The target was a phage minor structural protein from Bifidobacterium.

Target sequence: MNPIAQSLIVWAITGLLGAAGGYATAWLRLRKRHDGAMDVGVRVLLLCELERQQRELVAAGATADNESKARAQTIYDAYHQLGGNGHGTQVNNDIQSMPITRRKPQT

Starting binder sequence: SDEEFEEYARRIREIIERNPELEEALSRGLRKAAESGDPESPSAFVADAYRDLLEAAESEDEEELVREVFPDAEELAQ

Modelled complex:
Amino acid sequence: MNPIAQSLIVWAITGLLGAAGGYATAWLRLRKRHDGAMDVGVRVLLLCELERQQRELVAAGATADNESKARAQTIYDAYHQLGGNGHGTQVNNDIQSMPITRRKPQT
Amino acid sequence: SDEEFEEYARRIREIIERNPELEEALSRGLRKAAESGDPESPSAFVADAYRDLLEAAESEDEEELVREVFPDAEELAQ
Repeated sequence: MNPIAQSLIVWAITGLLGAAGGYATAWLRLRKRHDGAMDVGVRVLLLCELERQQRELVAAGATADNESKARAQTIYDAYHQLGGNGHGTQVNNDIQSMPITRRKPQT
Repeated sequence: SDEEFEEYARRIREIIERNPELEEALSRGLRKAAESGDPESPSAFVADAYRDLLEAAESEDEEELVREVFPDAEELAQ
């Protein structure tokens, strides 16, 4: 692999990680702004969304492409940083353990 | 406690799943509120979610639940 292609791959990975960190940071800022008063409600909504993503992937054959796994991980990271544990951790682990889908969706 | 949180989540999920349009709106709003980069977007989303969940509630028990998981959100929702 030539150095230019390697550099582009590294920058793409770095940008993806930065975006995931920005997502969790927005919720942590809300937490600080309200002294954690909204944590339970926001954690509930994040868990519901994570469960919705799991149900959608299971219905599609229990496989997930890397983008779907990254979306779930982004939701889970925010959930976890707001104090989430238990069931949400298991939901995310189940999604991350799904076989990788190699076919792109039609549309 | 973890058990209390999971019960909150179960009861809120029931409200959301009864209302497919609400489920879609909450899913989109959760993703966009943090991805926008606007520091006011998370607060605006919480205010909208609080109001929509209260409208979707079918009993006093469900209304009390929504107020309990989003304390002081009424001030955000105005």

All structures and binding outcomes here were computed, and no affinity measurement supports them.

The first candidate carried P42F, replacing a proline in binder helix 3 that rested against target Ala26, Trp27 and Leu30. It was predicted to be a worse binder than its parent, the starting design. Phe42 kept target Trp27 and Leu30 but lost Ala26, and binder Ala33 and Ala34 lost their packing, suggesting that the ring was too bulky.

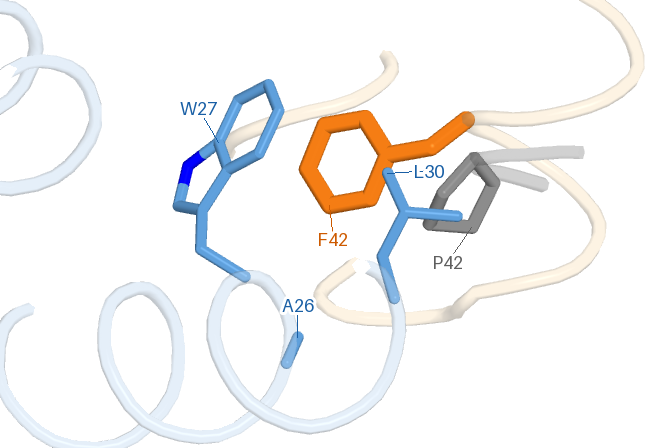
P42F beside target Ala26, Trp27 and Leu30, with the old side chain gray, the new one orange and target residues blue. Each close-up shows one of several predicted models, with close polar atoms joined by dashes; the discussion ignores those that don't recur across predictions.

E23A+L76M replaced binder Glu23, which formed a salt bridge with target Arg55, and binder Leu76, which lay against target His34. Our calculations indicated that the pair was neutral toward complex formation. Ala23 only grazed target Arg52, while Met76 and binder Asp72 contacted target His34. The bridge may have been dispensable, or its loss offset.

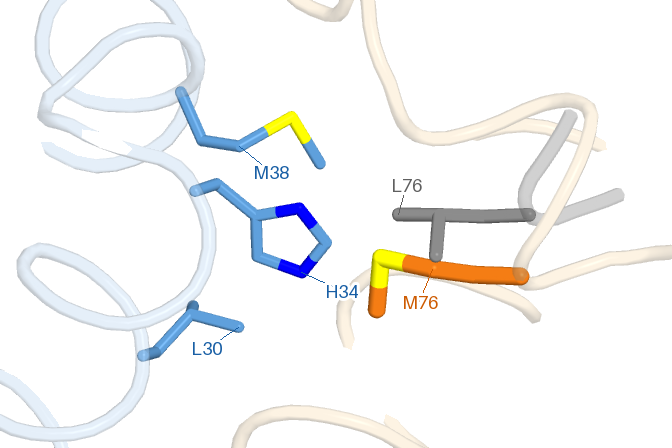
L76M with target Leu30, His34 and Met38.

S43A removed the hydroxyl through which binder Ser43 hydrogen-bonded to target Arg33. The predicted verdict was unchanged binding. The binder shifted, leaving Ala43 loosely near target Val42, Ala78 and Leu82, so the hydroxyl may have influenced position more than predicted affinity.

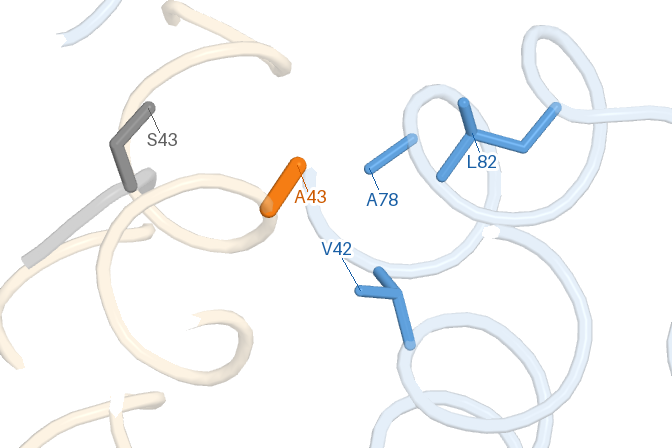
S43A with target Val42, Ala78 and Leu82, the old binder overlaid on the new pose.

L30M altered a leucine in binder helix 2 that contacted target Trp27, Leu45, Leu46 and Glu49. This candidate was predicted to bind better and became the parent. Met30 retained the hydrophobic partners and released Glu49. No new contact explained the gain, although a flexible, unbranched chain may have fitted this patch more easily.

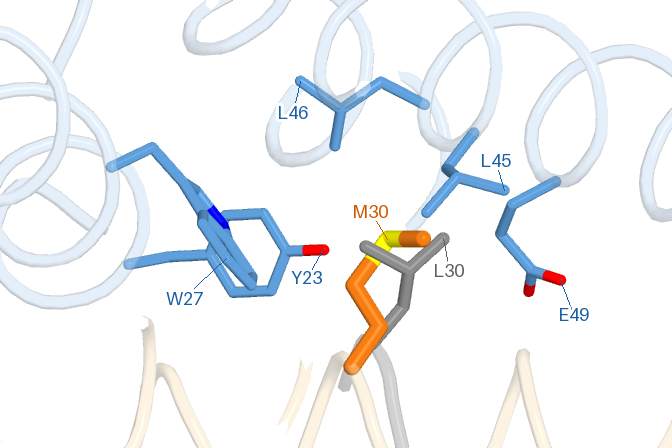
L30M with target Tyr23, Trp27, Leu45, Leu46 and Glu49.

P42G removed the ring of binder Pro42 from target Ala26, Trp27 and Leu30. Our calculations indicated that this disfavored complex formation. Gly42 made only slight contact with target Leu30. Together with P42F, this suggested a need for a compact nonpolar side chain, perhaps also for proline's rigidity.

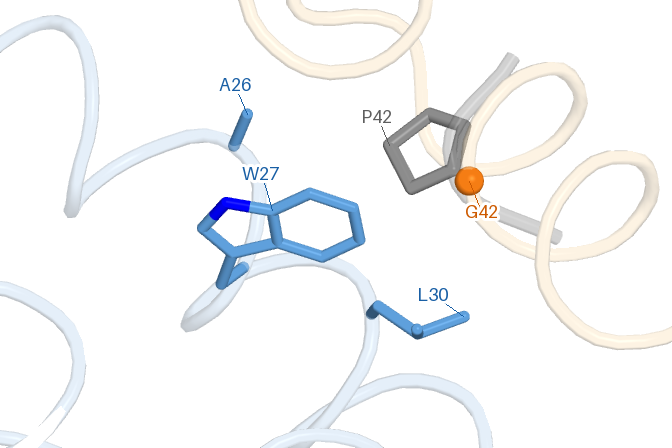
P42G with target Ala26, Trp27 and Leu30.

P39F+E40H replaced binder Pro39, a loop residue skimming target Arg33, and binder Glu40, which was salt-bridged to that arginine. The computed verdict was reduced binding. In a shifted pose, Phe39 met target Ala78, Gln81 and Leu82, and His40 hydrogen-bonded to Gln81. These contacts apparently did not repay the loss of the bridge and of helix 2 packing against target Tyr23 and Trp27.

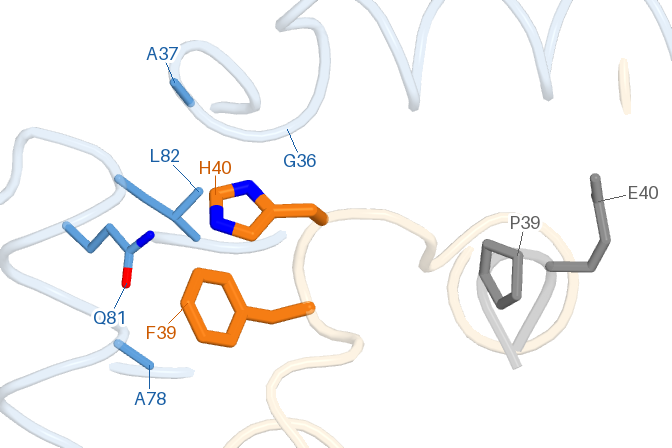
P39F+E40H with target Ala78, Gln81 and Leu82, the old binder overlaid on the new pose.

A34M lengthened binder Ala34, which sat against target Tyr23 and Trp27. The model marked it as a probably worse binder. Met34 reached target Tyr23 and Thr74, but both it and binder Met30 lost target Trp27, as though the longer chain hindered the approach of helix 2.

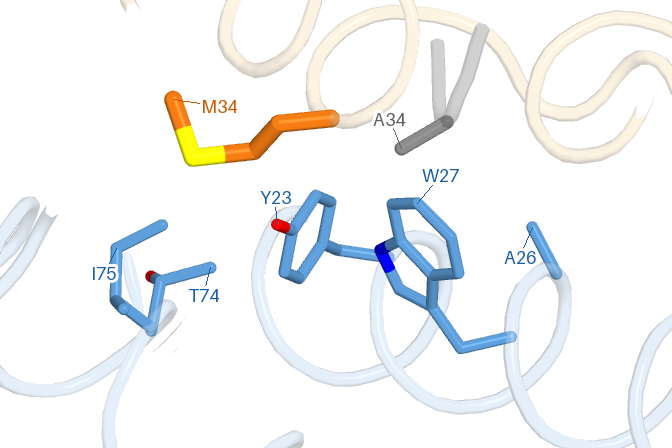
A34M with target Tyr23, Trp27 and Thr74.

D2N+L26V changed two marginal binder residues, Asp2 near target Asn85 and Leu26 near target Leu45. In our calculations the pair disfavored complex formation. Asn2 made no lasting contact and Val26 settled against target Leu45, while binder Met30 and Ala34 lost target Trp27. Valine's poor helix propensity may have mattered, but neither substitution was tested alone.

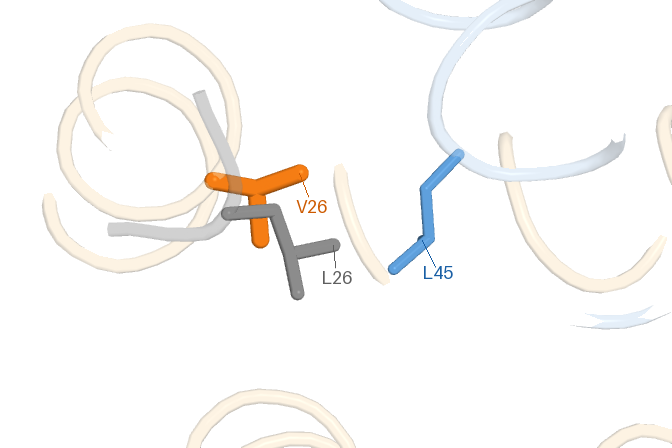
L26V with target Leu45.

A33T+F70L replaced binder Ala33, which brushed target Ala26 and Trp27, and binder Phe70, a loop residue covering target Gly41 and Leu45. The verdict was a predicted reduction in binding. Thr33 had no stable partner, Leu70 kept only target Gly41, and binder Ala34 lost target Trp27. Lost hydrophobic coverage at either site could have been responsible.

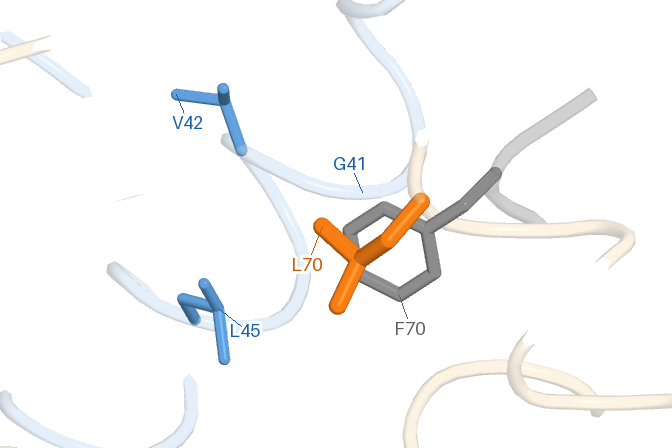
F70L with target Gly41, Val42 and Leu45.

V46I extended binder Val46, in helix 3, which lightly contacted target Leu30, Met38 and Val42. It was predicted to be a neutral change. Ile46 fitted more closely against target Leu30 and Val42, so the site seemed to accept an extra carbon without rewarding it.

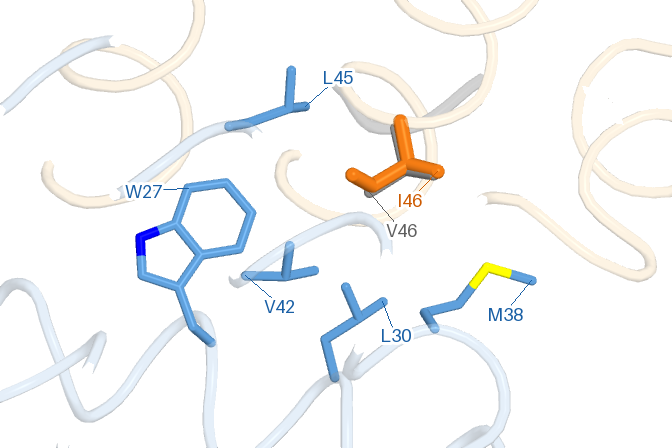
V46I with target Leu30, Met38 and Val42.

M30L+A34M restored leucine in place of binder Met30, which contacted target Trp27, Leu45 and Leu46, and enlarged binder Ala34, beside target Tyr23 and Trp27. Our calculations indicated that the combination disfavored binding. Leu30 met target Leu46, Glu49 and Ile75, Met34 kept Tyr23, and neither held Trp27. This agreed with the earlier single substitutions, which had favored Met30 and Ala34.

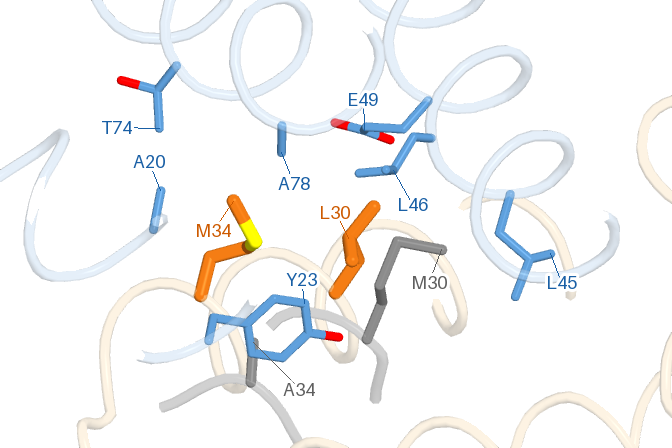
M30L+A34M with target Tyr23, Leu45, Leu46 and Glu49.

Y8L+M30F replaced binder Tyr8, which lay on target Val40, and binder Met30, set among target Trp27, Leu45 and Leu46. The modelled verdict was reduced binding. Phe30 kept those partners and added target Glu49 and a backbone hydrogen bond to target Tyr23. However, Leu8 scarcely reached target Val40 and binder Ala34 lost target Trp27, and either loss might have outweighed the additions.

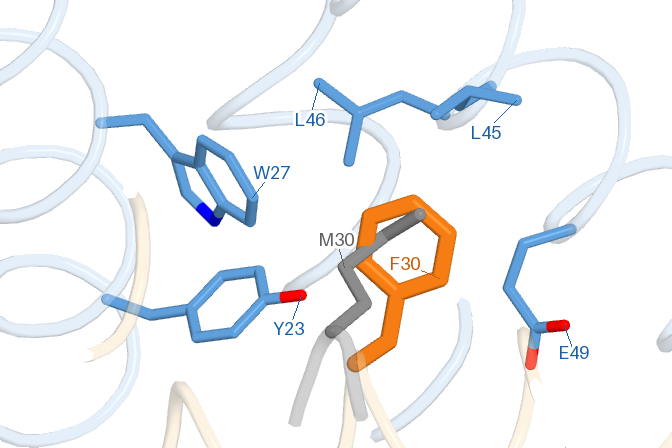
M30F with target Tyr23, Trp27, Leu45, Leu46 and Glu49.

A34L+F70W enlarged binder Ala34, next to target Tyr23 and Trp27, and binder Phe70, over target Gly41 and Leu45. The candidate was predicted to be a far worse binder. Both positions kept their partners and Trp70 added target Met38, but binder Met30 lost target Trp27. Crowding was plausible, as with A34M, although the cost could not be assigned to either substitution.

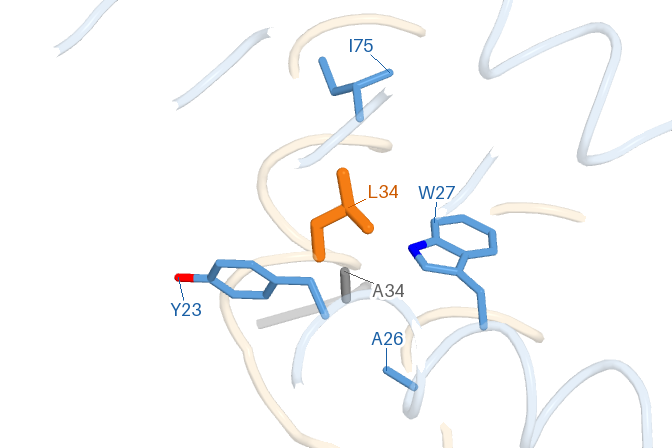
A34L with target Tyr23, Ala26, Trp27 and Ile75.

E17R+D72G reversed the charge of binder Glu17, which was salt-bridged to target Arg55, and removed the side chain of binder Asp72, marginally in contact with target Ala37 and Met38. Our calculations indicated that the pair favored complex formation, and it was carried forward with L30M as the new parent. Arg17 lay against target Arg55 despite their like charges, and Gly72 only grazed target Met38. These contacts did not explain the gain. Arginines can stack, and glycine may have relaxed the backbone after the preceding loop, but neither effect was isolated.

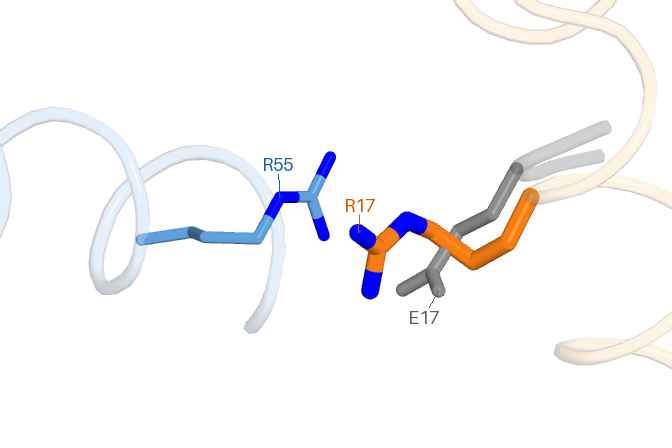
E17R with target Arg55.

F5M replaced binder Phe5, in helix 1, whose ring sat among target Arg43, Val44, Leu47 and Tyr79. The predicted verdict was greatly reduced binding. Met5 lost target Leu47 but kept the others. Although binder Ala9 picked up that leucine, the site apparently needed the breadth and rigidity of a ring.

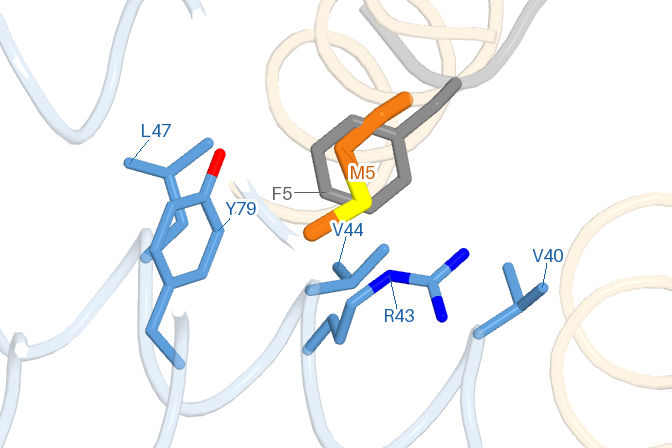
F5M with target Arg43, Val44, Leu47 and Tyr79.

E40D shortened binder Glu40, the salt-bridge partner of target Arg33. The model classed it as a probably neutral change. Asp40 preserved the bridge, and the backbone of binder Pro39 gained a hydrogen bond to the same arginine, suggesting that either acid could serve.

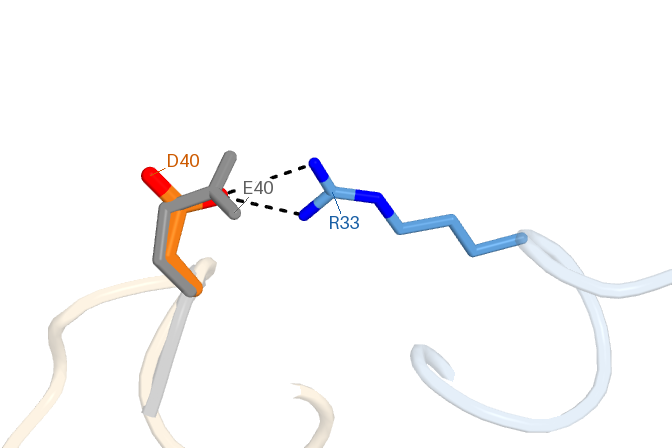
E40D with target Arg33.

V69F enlarged binder Val69, in helix 4, which touched target Val40 and shared a backbone hydrogen bond with target Gly41. Our calculations indicated that this strongly disfavored complex formation. Phe69 spread over target Val40, Gly41 and Val44, but the hydrogen bond disappeared and binder Tyr8 lost target Val40. The ring probably obstructed the close backbone approach that glycine allows.

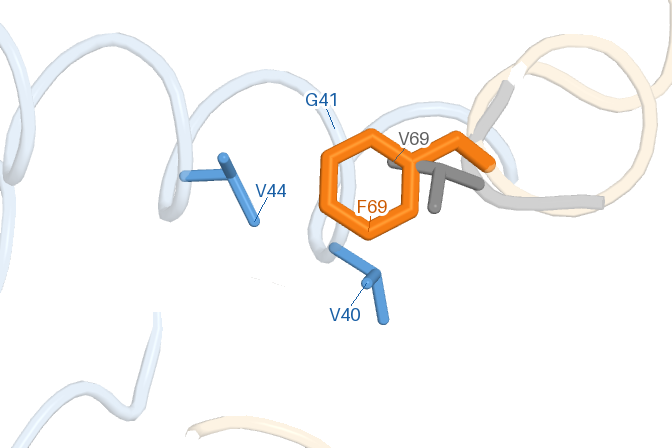
V69F with target Val40, Gly41 and Val44.

A33M extended binder Ala33, which was in faint contact with target Trp27. The computed verdict was reduced binding. Met33 reached target Ala26, while binder Met30 and Ala34 both lost target Trp27. As with Met34, added bulk on this face of helix 2 seemed to disturb neighboring packing.

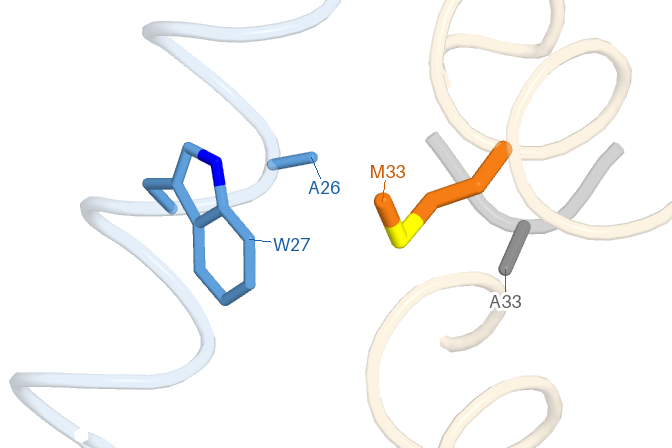
A33M with target Ala26 and Trp27.

E23D shortened binder Glu23, which leaned on target Arg52 and formed a salt bridge with target Arg55. It was predicted to be a worse binder. Asp23 bridged both arginines, so the contacts did not explain the decline. Aspartate's low helix propensity was a possible cause, consistent with the tolerance of helix-favoring alanine in E23A+L76M.

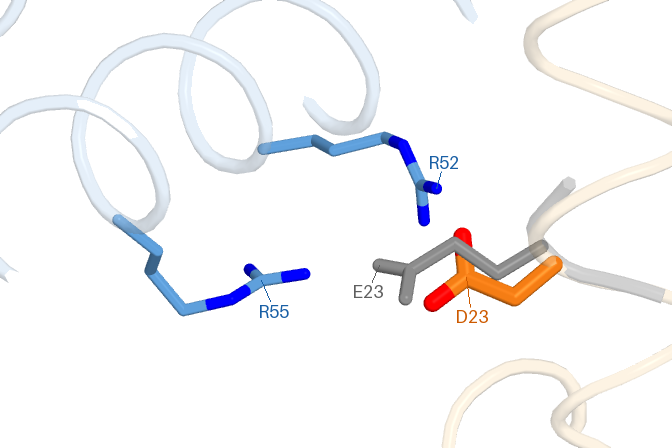
E23D with target Arg52 and Arg55.

The best design overall carried E17R+L30M+D72G. It was predicted to bind far better than the starting design, with a confidently modelled interface.

Final binder sequence: SDEEFEEYARRIREIIRRNPELEEALSRGMRKAAESGDPESPSAFVADAYRDLLEAAESEDEEELVREVFPGAEELAQ

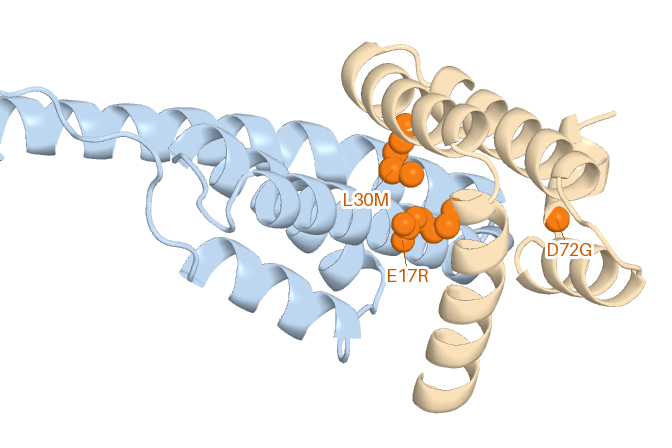
The final complex, with the target pale blue, the binder pale orange and side chains that differ from the start as orange spheres.

The predictions favored a closely fitted hydrophobic interface. At one end, they favored aromatic binder Phe5 among target Arg43, Val44, Leu47 and Tyr79, and binder Val69, small enough to permit the backbone hydrogen bond to target Gly41. Around target Trp27, they favored flexible methionine at binder position 30, alanine at 33 and 34, and compact proline at 42. Binder Tyr8 and Phe70 covered target Val40 and Leu45, respectively, but were varied only in pairs, so their importance was less certain.

Polar requirements appeared looser. Either acid at binder position 40 suited target Arg33, glutamate was preferred to aspartate at 23, and Arg17 and Gly72 were supported only together. The predictions argued against removing the ring at binder position 5 or 42, adding bulk at 33, 34, 42 or 69, and seeking new contacts at the expense of Met30 and Ala34 packing against target Trp27.